# Swapping side chains on a minibinder for a carboxymuconolactone decarboxylase family protein

How does a small protein cover oily side chains that lie among charged ones? That is the problem posed by this mostly helical site on a carboxymuconolactone decarboxylase family protein from Bacilli. A phenylalanine, a methionine and several leucines share the surface with acids and arginines, so a binder has to bury nonpolar groups without stranding nearby charges.

Target sequence: MFNDSKNEGSFLIDRLFGNDAEATRILLNGDFADVERYITEFSFGEVYMREGLNLEVREIITLTVLIAIGASKGQLRMHIKSLLKLGLSKKDVAEVIIQTLPNVGFPKVLDAIGVAKTVFSE

Starting binder, 70 residues: DPRYNFRKARRKISMVPYLETEEVLQELVGLAQHRIEKASRRGEATPEEIRELARQLERAAAEWRAKMAQ

This is the structural model for those sequences.
Amino acid sequence: MFNDSKNEGSFLIDRLFGNDAEATRILLNGDFADVERYITEFSFGEVYMREGLNLEVREIITLTVLIAIGASKGQLRMHIKSLLKLGLSKKDVAEVIIQTLPNVGFPKVLDAIGVAKTVFSE
Amino acid sequence: DPRYNFRKARRKISMVPYLETEEVLQELVGLAQHRIEKASRRGEATPEEIRELARQLERAAAEWRAKMAQ
């Protein structure tokens, strides 16, 4: 039971993030290992595995929430890169970020724009 | 959800077009086959529905391979 969702979550994390997920794995080893398990098994093994929304739509929603809460540059970077890996163009990702302006406001969205421009130039 | 494993398998089939390599395809196919087998054992769907789901998985993999051969 746990192994199924762990395997599926791990598969999806590798597909979306590849080596970018390694820093989070290192951060969460030891006393916080259960948090890594929750991310793998629940977030990616259950919620992202639900029918009804395509994977790119789920990643768009995640990026918009991260922008809204003011997530770290590292988190924004990972999710911007994942959208590119899923086949969105740089223009598509820019439109996602711009779409958040009406309800998020400029300070947090400008931070996200900065991260996106760095990712786009790599 | 009385069709939990069935739906999880169907979801994995929908992920096939996003995959980059044969190795990753084979891993996803194994995960989907496991869910199909579990759905069958738990009676989540009729035998015909199980067979059709297995055919859909095989078709998706074949289409992916044909695309990559181009």
């Amino acid at each position: 039971m746990f192994n199924d969702s762990k395997n599926e979550g791990s598969f999806l994390i590798d597909r979306l993030f590849g080596n970018d997920a390694e820093a989070t794995r290192i951060l969460l080893n030891g006393d916080f290992a259960d948090v890594e398990r929750y991310i793998t098994e629940f977030s990616f093994g259950e919620v992202y595995m639900r029918e009804g929304l395509n994977l790119e739509v789920r990643e768009i929603i995640t990026l918009t929430v991260l922008i809204a809460i003011g997530a770290s540059k590292g988190q924004l970077r990972m999710h911007i890169k994942s959208l590119l890996k899923l086949g969105l163009s740089k223009k598509d990702v820019a439109e996602v970020i711009i779409q958040t302006l009406p309800n998020v406001g400029f300070p947090k969205v400008l931070d996200a724009i900065g991260v996106a421009k760095t990712v786009f130039s790599e | 959800d009385p069709r939990y494993n069935f739906r999880k398998a169907r979801r994995k089939i929908s992920m096939v077009p996003y995959l980059e390599t044969e190795e990753v395809l084979q891993e996803l196919v194994g995960l989907a086959q496991h869910r199909i087998e579990k759905a069958s054992r738990r009676g989540e769907a009729t035998p015909e529905e199980i067979r059709e789901l297995a055919r859909q998985l095989e078709r998706a993999a074949a289409e992916w391979r044909a695309k990559m051969a181009q």

All structures and binding outcomes here are computed, not measured. The binder meets the target through its first two helices and the loop between them. Each round changes the incumbent, the best design so far, and swaps always refer to binder residues.

## Round 1: M15F+Y18F

Would M15F+Y18F bind the target less well than the incumbent?

Prediction: Yes, far less well. In the binder's first helix, Met15 lies against target Phe11 and Met49, while Tyr18 touches target Leu86 and hydrogen-bonds to target Glu56. The swaps replace a flexible chain with a rigid ring and remove a hydroxyl. Either could matter, but the variant cannot be placed reliably on the target.

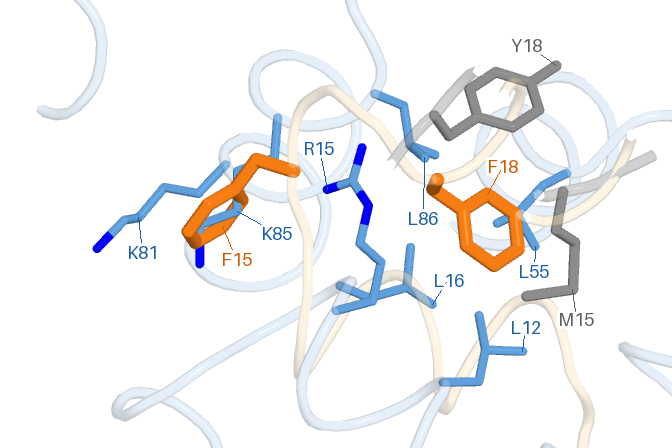
M15F+Y18F overlaid on the earlier pose near target Leu12, Leu55 and Leu86, with old side chains gray, new ones orange and target residues blue. Dashes in these pictures mark polar contacts in a single prediction; the text follows the consensus of the predictions, so the two can differ.

## Round 2: R7D+R11A

Claim: R7D+R11A and the incumbent bind about equally. True or false?

Prediction: False; the variant binds better. In the first helix, Arg11 hydrogen-bonds to the backbone of target Tyr48 but sits close to target Arg58. Ala11 gives up that bond and removes the like charge while still touching target Met49. Asp7 only grazes target Glu51, where Arg7 rested.

Nearby, binder Lys8 loses its salt bridge to target Glu8 and shifts its hydrogen bond from the backbone of target Gly45 to that of Glu46. Binder Lys12 reaches target Met49, and binder Met15 leaves target Phe11. Relief of repulsion is a plausible reason for the gain, though neither swap is tested alone. Both carry forward.

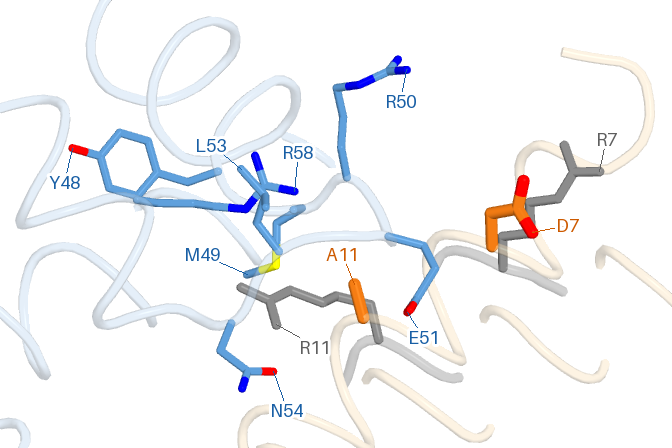
R7D+R11A beside target Tyr48, Met49, Glu51 and Arg58.

## Round 3: E20P

After E20P, does the binder hold the target more or less avidly?

Prediction: Less avidly, it seems. Glu20, in the binder's loop, forms a salt bridge with target Arg15, which proline scarcely reaches. Leaving that arginine without its partner may be the cost, as may proline's constraint on the backbone.

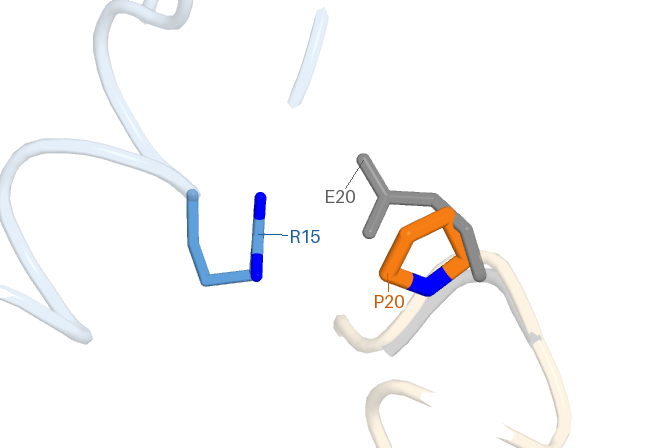
E20P beside target Arg15.

## Round 4: D7Q+L28E

Would D7Q+L28E bind less well than the incumbent?

Prediction: Yes, much less well, with no dependable docking. Binder Asp7 has little contact to lose, whereas Leu28, in the second helix, rests against target Phe11. A carboxylate beside that oily ring is the likelier culprit, although the pairing leaves this unproven.

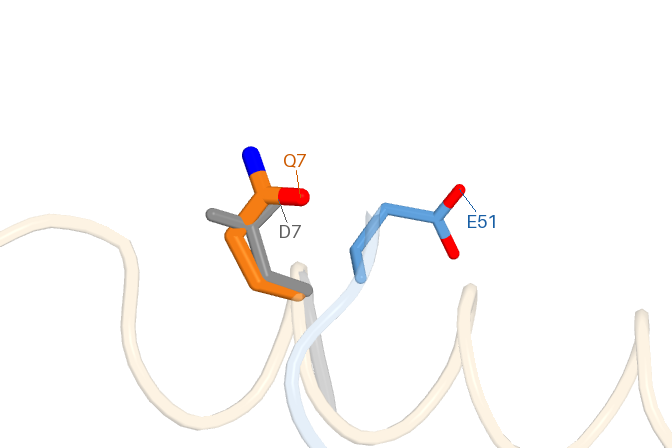
D7Q, from D7Q+L28E, overlaid on the earlier pose near target Glu51.

## Round 5: E20R+L28F

Claim: E20R+L28F and the incumbent bind about equally. True or false?

Prediction: False; the variant binds far worse, and its position is uncertain. Arg20 puts a positive charge where the binder had an acid paired with target Arg15. Phe28 stays nonpolar but may be too bulky for leucine's place against target Phe11.

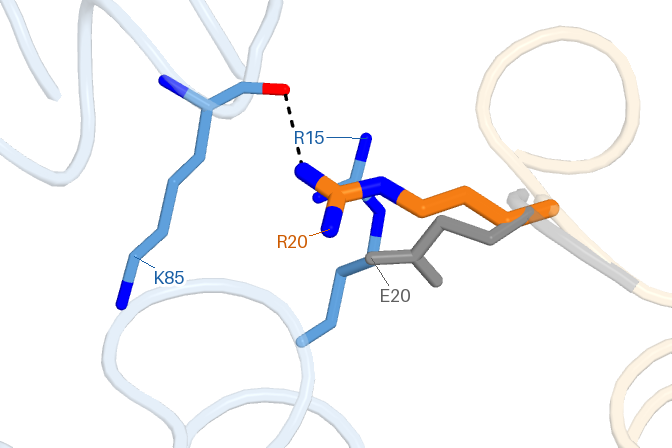
E20R near target Arg15 and Lys85.

## Round 6: R10H+L28F

After R10H+L28F, is binding more or less avid?

Prediction: Much less avid, it seems, with no trustworthy pose. Arg10, in the binder's first helix, forms a salt bridge with target Glu51 that a shorter, mostly neutral histidine is unlikely to keep. L28F also recurs from the previous round, casting suspicion on it without isolating it.

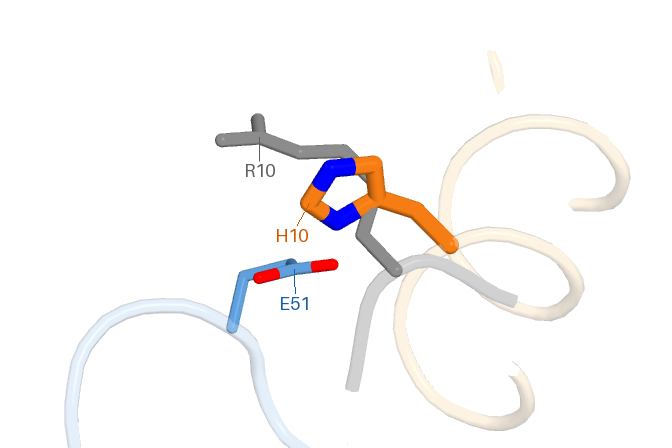
R10H beside target Glu51.

## Round 7: R10K+E20P

Would R10K+E20P bind less well than the incumbent?

Prediction: Yes, by a wide margin. Binder Lys10 still touches target Glu51 but loses the salt bridge, and Pro20 again forfeits the one to target Arg15. E20P alone costs less, so R10K appears to add to the damage. Lysine keeps arginine's charge, but perhaps lacks the reach needed here.

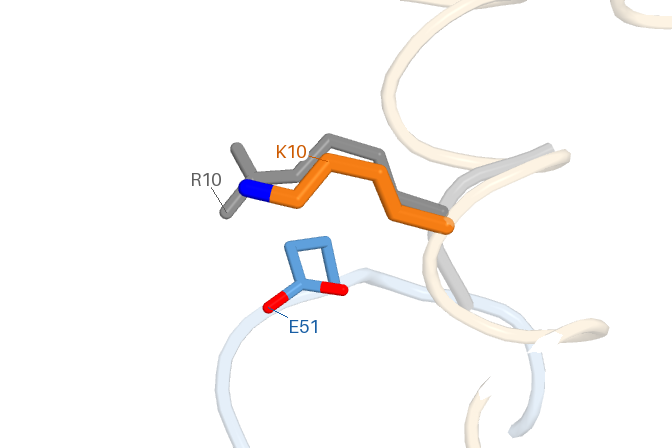
R10K beside target Glu51.

## Round 8: K8E+E20F

Claim: K8E+E20F and the incumbent bind about equally. True or false?

Prediction: False; the variant binds far worse and finds no convincing placement. Binder Lys8 lies along target Met49 and engages target Glu46 through a salt bridge and a hydrogen bond to its backbone. Glutamate would presumably be repelled there. Phe20 also removes the acid facing target Arg15, so the blame cannot be divided.

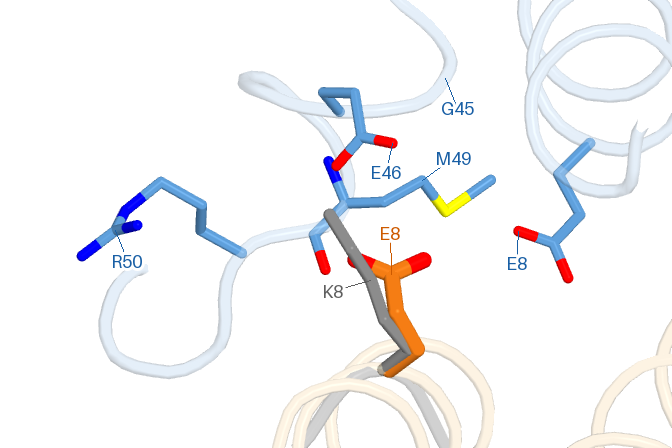
K8E, from K8E+E20F, overlaid on the earlier pose near target Glu8, Glu46 and Met49.

## Round 9: L31I

After L31I, does the binder grip more or less avidly?

Prediction: Less avidly, it seems. In the second helix, Ile31 touches target Glu8 and Phe11 just as leucine does, and binder Lys8 even regains its hydrogen bond to the backbone of target Gly45. The contacts do not explain the loss. Isoleucine's branch near the backbone may simply fit this helix less well.

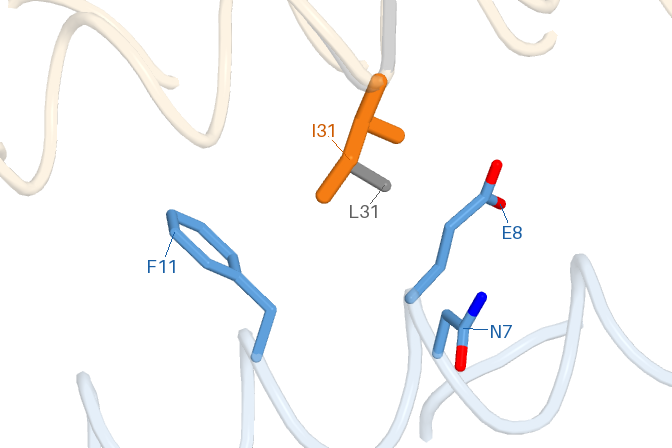
L31I beside target Asn7, Glu8 and Phe11.

## Round 10: H34S

Would H34S bind less well than the incumbent?

Prediction: Yes, less well. His34, in the binder's second helix, hydrogen-bonds to target Asp4. Serine can also donate a hydrogen bond but seems too short, making only glancing contact. Binder Lys8 again picks up the backbone of target Gly45, apparently without making up the difference.

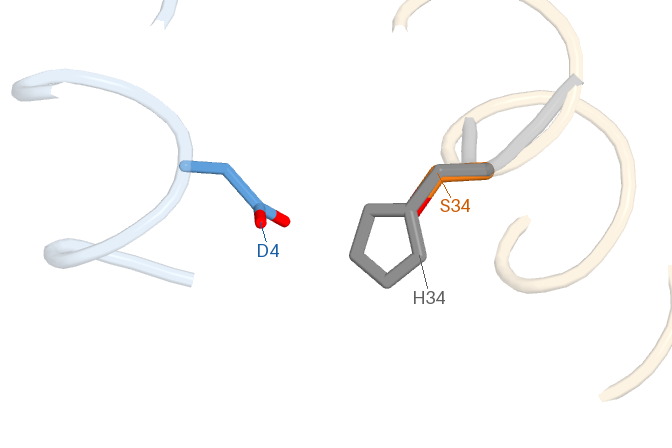
H34S beside target Asp4.

## Round 11: V24E

Claim: V24E and the incumbent bind about equally. True or false?

Prediction: False; the variant binds better. Val24, early in the second helix, touches target Phe11 and Arg15. Glutamate keeps the ring contact and adds a salt bridge to the arginine, which probably suits this border between oily and charged surface. Binder Glu20 also settles against target Arg15, and the backbone of binder Tyr18 hydrogen-bonds to it. V24E joins the incumbent.

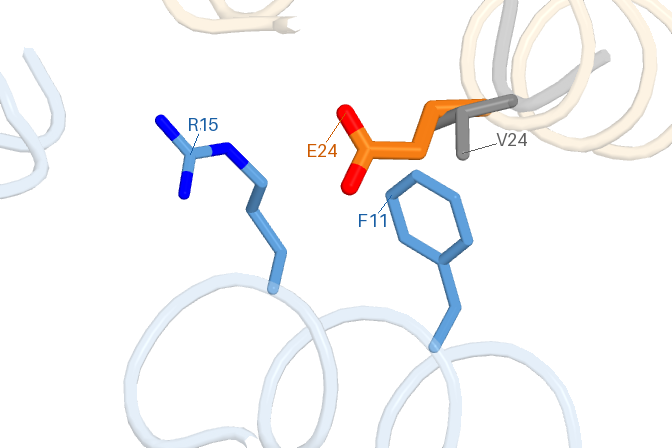
V24E beside target Phe11 and Arg15.

## Round 12: E20Q

After E20Q, is binding more or less avid?

Prediction: Apparently neither; binding looks unchanged. Binder Gln20 stays against target Arg15 but cannot form a salt bridge. With binder Glu24 now pairing with that arginine, the loop's charge may be redundant. The incumbent stands, keeping Glu20.

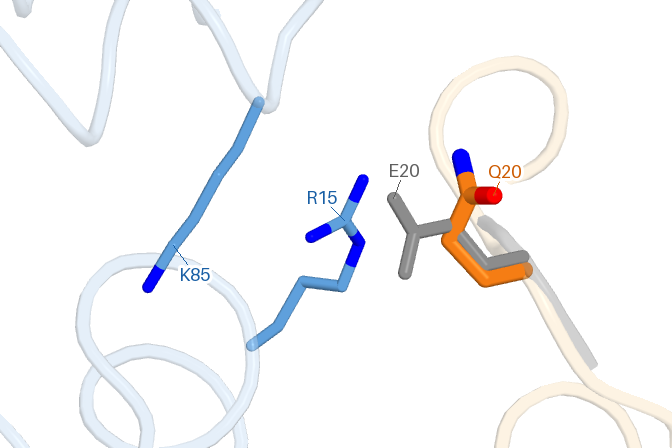
E20Q near target Arg15 and Lys85.

## Round 13: Y18F+R35M

Would Y18F+R35M bind less well than the incumbent?

Prediction: Yes, far less well, and no reliable complex emerges. Binder Tyr18 now nestles against target Leu55, Glu56 and Leu86, contacts that phenylalanine might be expected to keep. Arg35, in the second helix, forms salt bridges with target Asp4 and Glu8, which methionine cannot. That loss is an appealing explanation, but Y18F also features in the poor result of round 1.

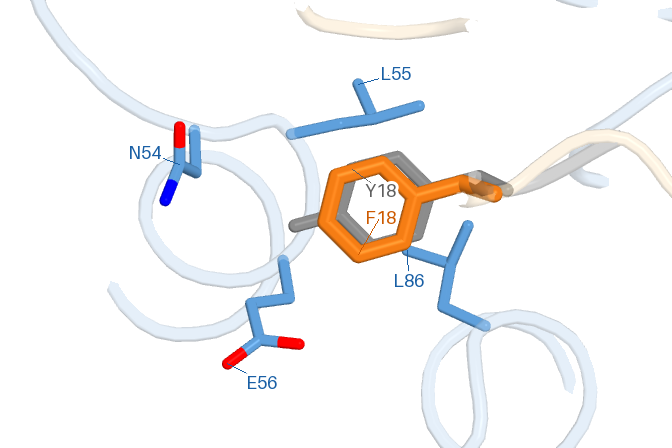
Y18F, from Y18F+R35M, overlaid on the earlier pose near target Leu55, Glu56 and Leu86.

## Round 14: L31G+R35L

Claim: L31G+R35L and the incumbent bind about equally. True or false?

Prediction: False; the variant binds much worse, with its docking in doubt. Gly31 removes the binder side chain covering target Glu8 and Phe11 and may loosen the helix. Leu35 offers no charge to target Asp4 or Glu8. Either change could undermine the second helix's hold.

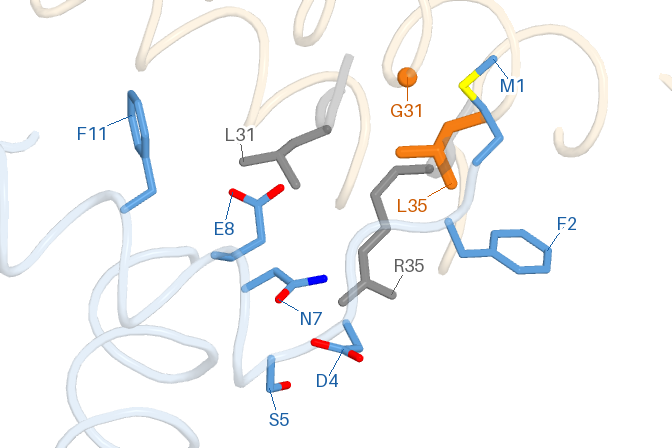
L31G+R35L near target Asp4, Glu8 and Phe11.

## Round 15: L19I+L28E

After L19I+L28E, does the binder hold on more or less avidly?

Prediction: Far less avidly, it seems, without a settled pose. Binder Leu19, in the loop, and Leu28 both lean on target Phe11. The first swap alters shape, and the second again introduces charge. Unlike Glu24, which pairs with target Arg15, Glu28 may have no partner to offset its burial.

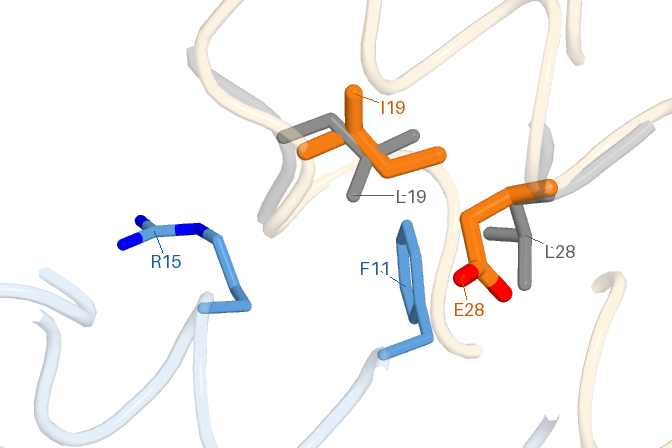
L19I+L28E overlaid on the earlier pose near target Phe11 and Arg15.

## Round 16: Y18R+L28Q

Would Y18R+L28Q bind less well than the incumbent?

Prediction: Yes, much less well, and the pose is unresolved. Binder Arg18 might pair with target Glu56, but it removes the ring lying against target Leu55 and Leu86. Gln28 brings a polar amide to target Phe11. Both plausibly weaken nonpolar contacts.

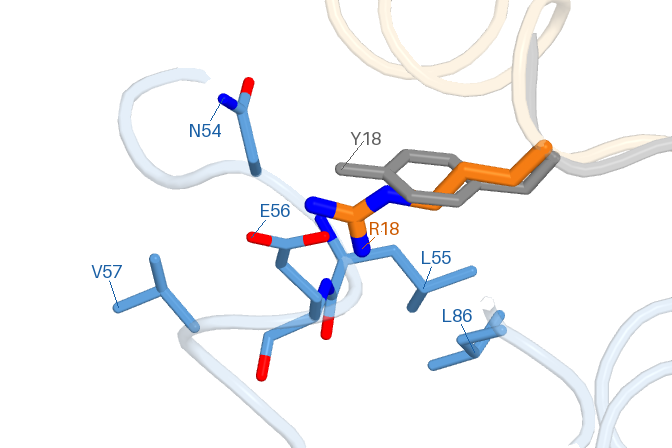
Y18R, from Y18R+L28Q, overlaid on the earlier pose near target Leu55, Glu56 and Leu86.

## Round 17: E20A+L31F

Claim: E20A+L31F and the incumbent bind about equally. True or false?

Prediction: False; the variant binds better. Binder Phe31 keeps leucine's contacts with target Glu8 and Phe11 and extends to target Asn7. Ala20 all but lets go of target Arg15, a loss that round 12 suggests is affordable. The broader ring may well supply the gain, though it is never tested alone. Both swaps carry forward.

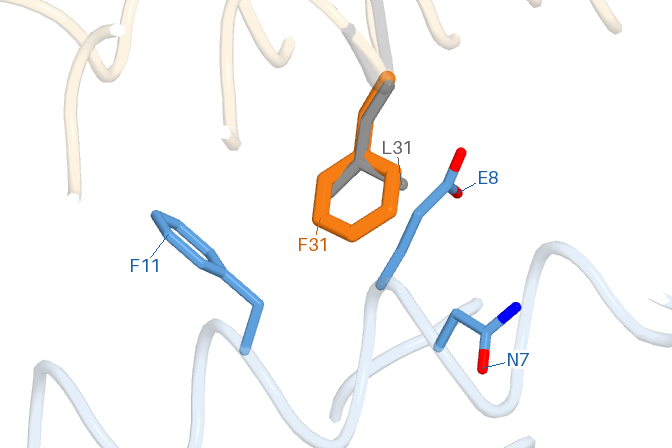
L31F beside target Asn7, Glu8 and Phe11.

## Round 18: A11V

After A11V, is binding more or less avid?

Prediction: Less avid, it seems. Binder Val11 touches target Arg50 and Glu51 as well as Met49, but alanine's backbone hydrogen bond to target Glu51 disappears, and binder Lys12 loses contact with target Met49. The extra bulk may keep the first helix from sitting close.

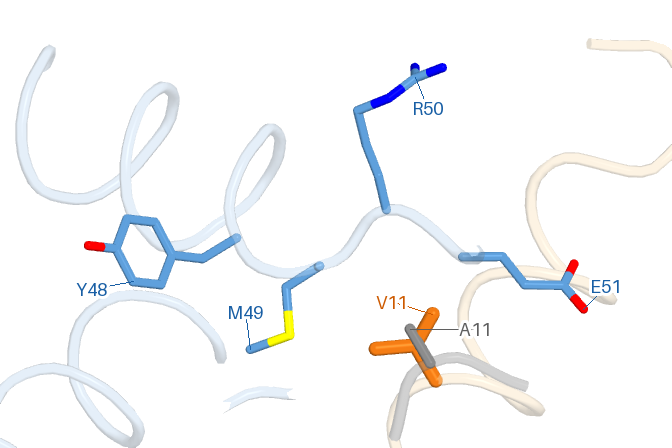
A11V beside target Met49, Arg50 and Glu51.

## Round 19: E24Q+L28S

Would E24Q+L28S bind less well than the incumbent?

Prediction: Yes, far less well, with no credible placement. Binder Gln24 removes the charge paired with target Arg15, and Ala20 cannot stand in for it. Ser28 leaves a small polar group where leucine met target Phe11. Both may contribute.

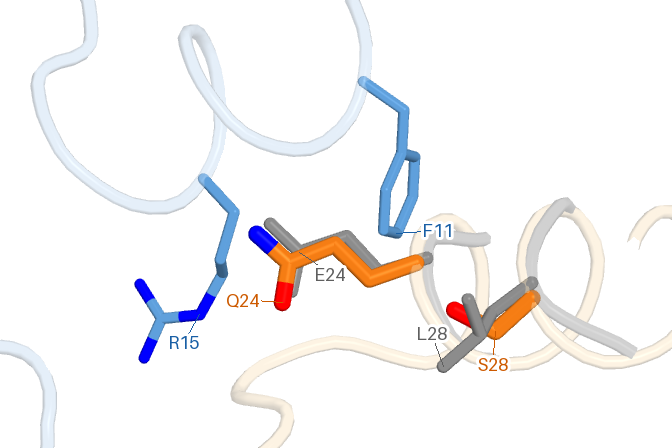
E24Q+L28S overlaid on the earlier pose near target Phe11 and Arg15.

## What this target wants from a binder

The best design is the incumbent from round 17, carrying R7D+R11A+E20A+V24E+L31F. It is predicted to bind far better than the starting design, and its interface is modelled with confidence.

Final binder: DPRYNFDKARAKISMVPYLATEEELQELVGFAQHRIEKASRRGEATPEEIRELARQLERAAAEWRAKMAQ

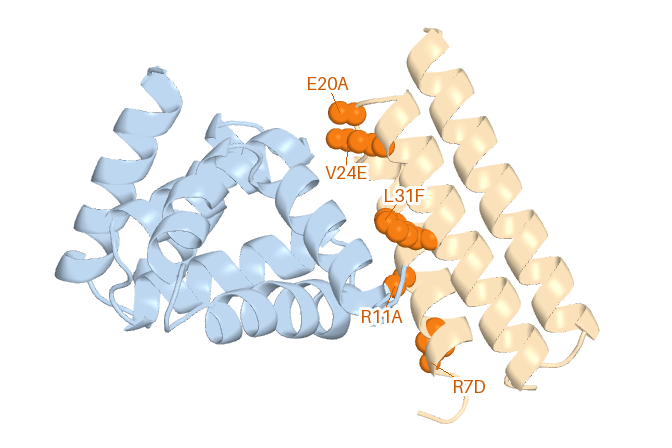
The final complex, with the target pale blue, the binder pale orange and side chains that differ from the start as orange spheres.

The predictions favor a well-fitted nonpolar cover for target Phe11, built around binder Leu19, Leu28 and Phe31, with Glu24 and Glu27 alongside. Every variant that replaces Leu28 fares far worse, although each includes another swap. Position 31 accepts an aromatic ring, while isoleucine does worse than leucine. Binder Met15 covers target Leu12 and Met49, and Tyr18 lies against target Leu55, Glu56 and Leu86. At binder position 11, small alanine is preferred to valine and probably to arginine, which approaches target Arg58.

Around these contacts, the predictions favor complementary polar groups with enough reach. Binder Tyr4 and Lys8 meet target Glu46, Arg10 meets target Glu51, Lys12 and Arg35 meet target Glu8, and His34, Arg35 and Lys38 meet target Asp4. Target Arg15 is well served by an acid at binder position 24, after which the charge at position 20 appears dispensable.

The changes to avoid, on this computed evidence, are polar or oversized residues at binder position 28, added bulk at 11, proline at 20, and shortening, neutralizing or reversing the side chains that reach the target's acids.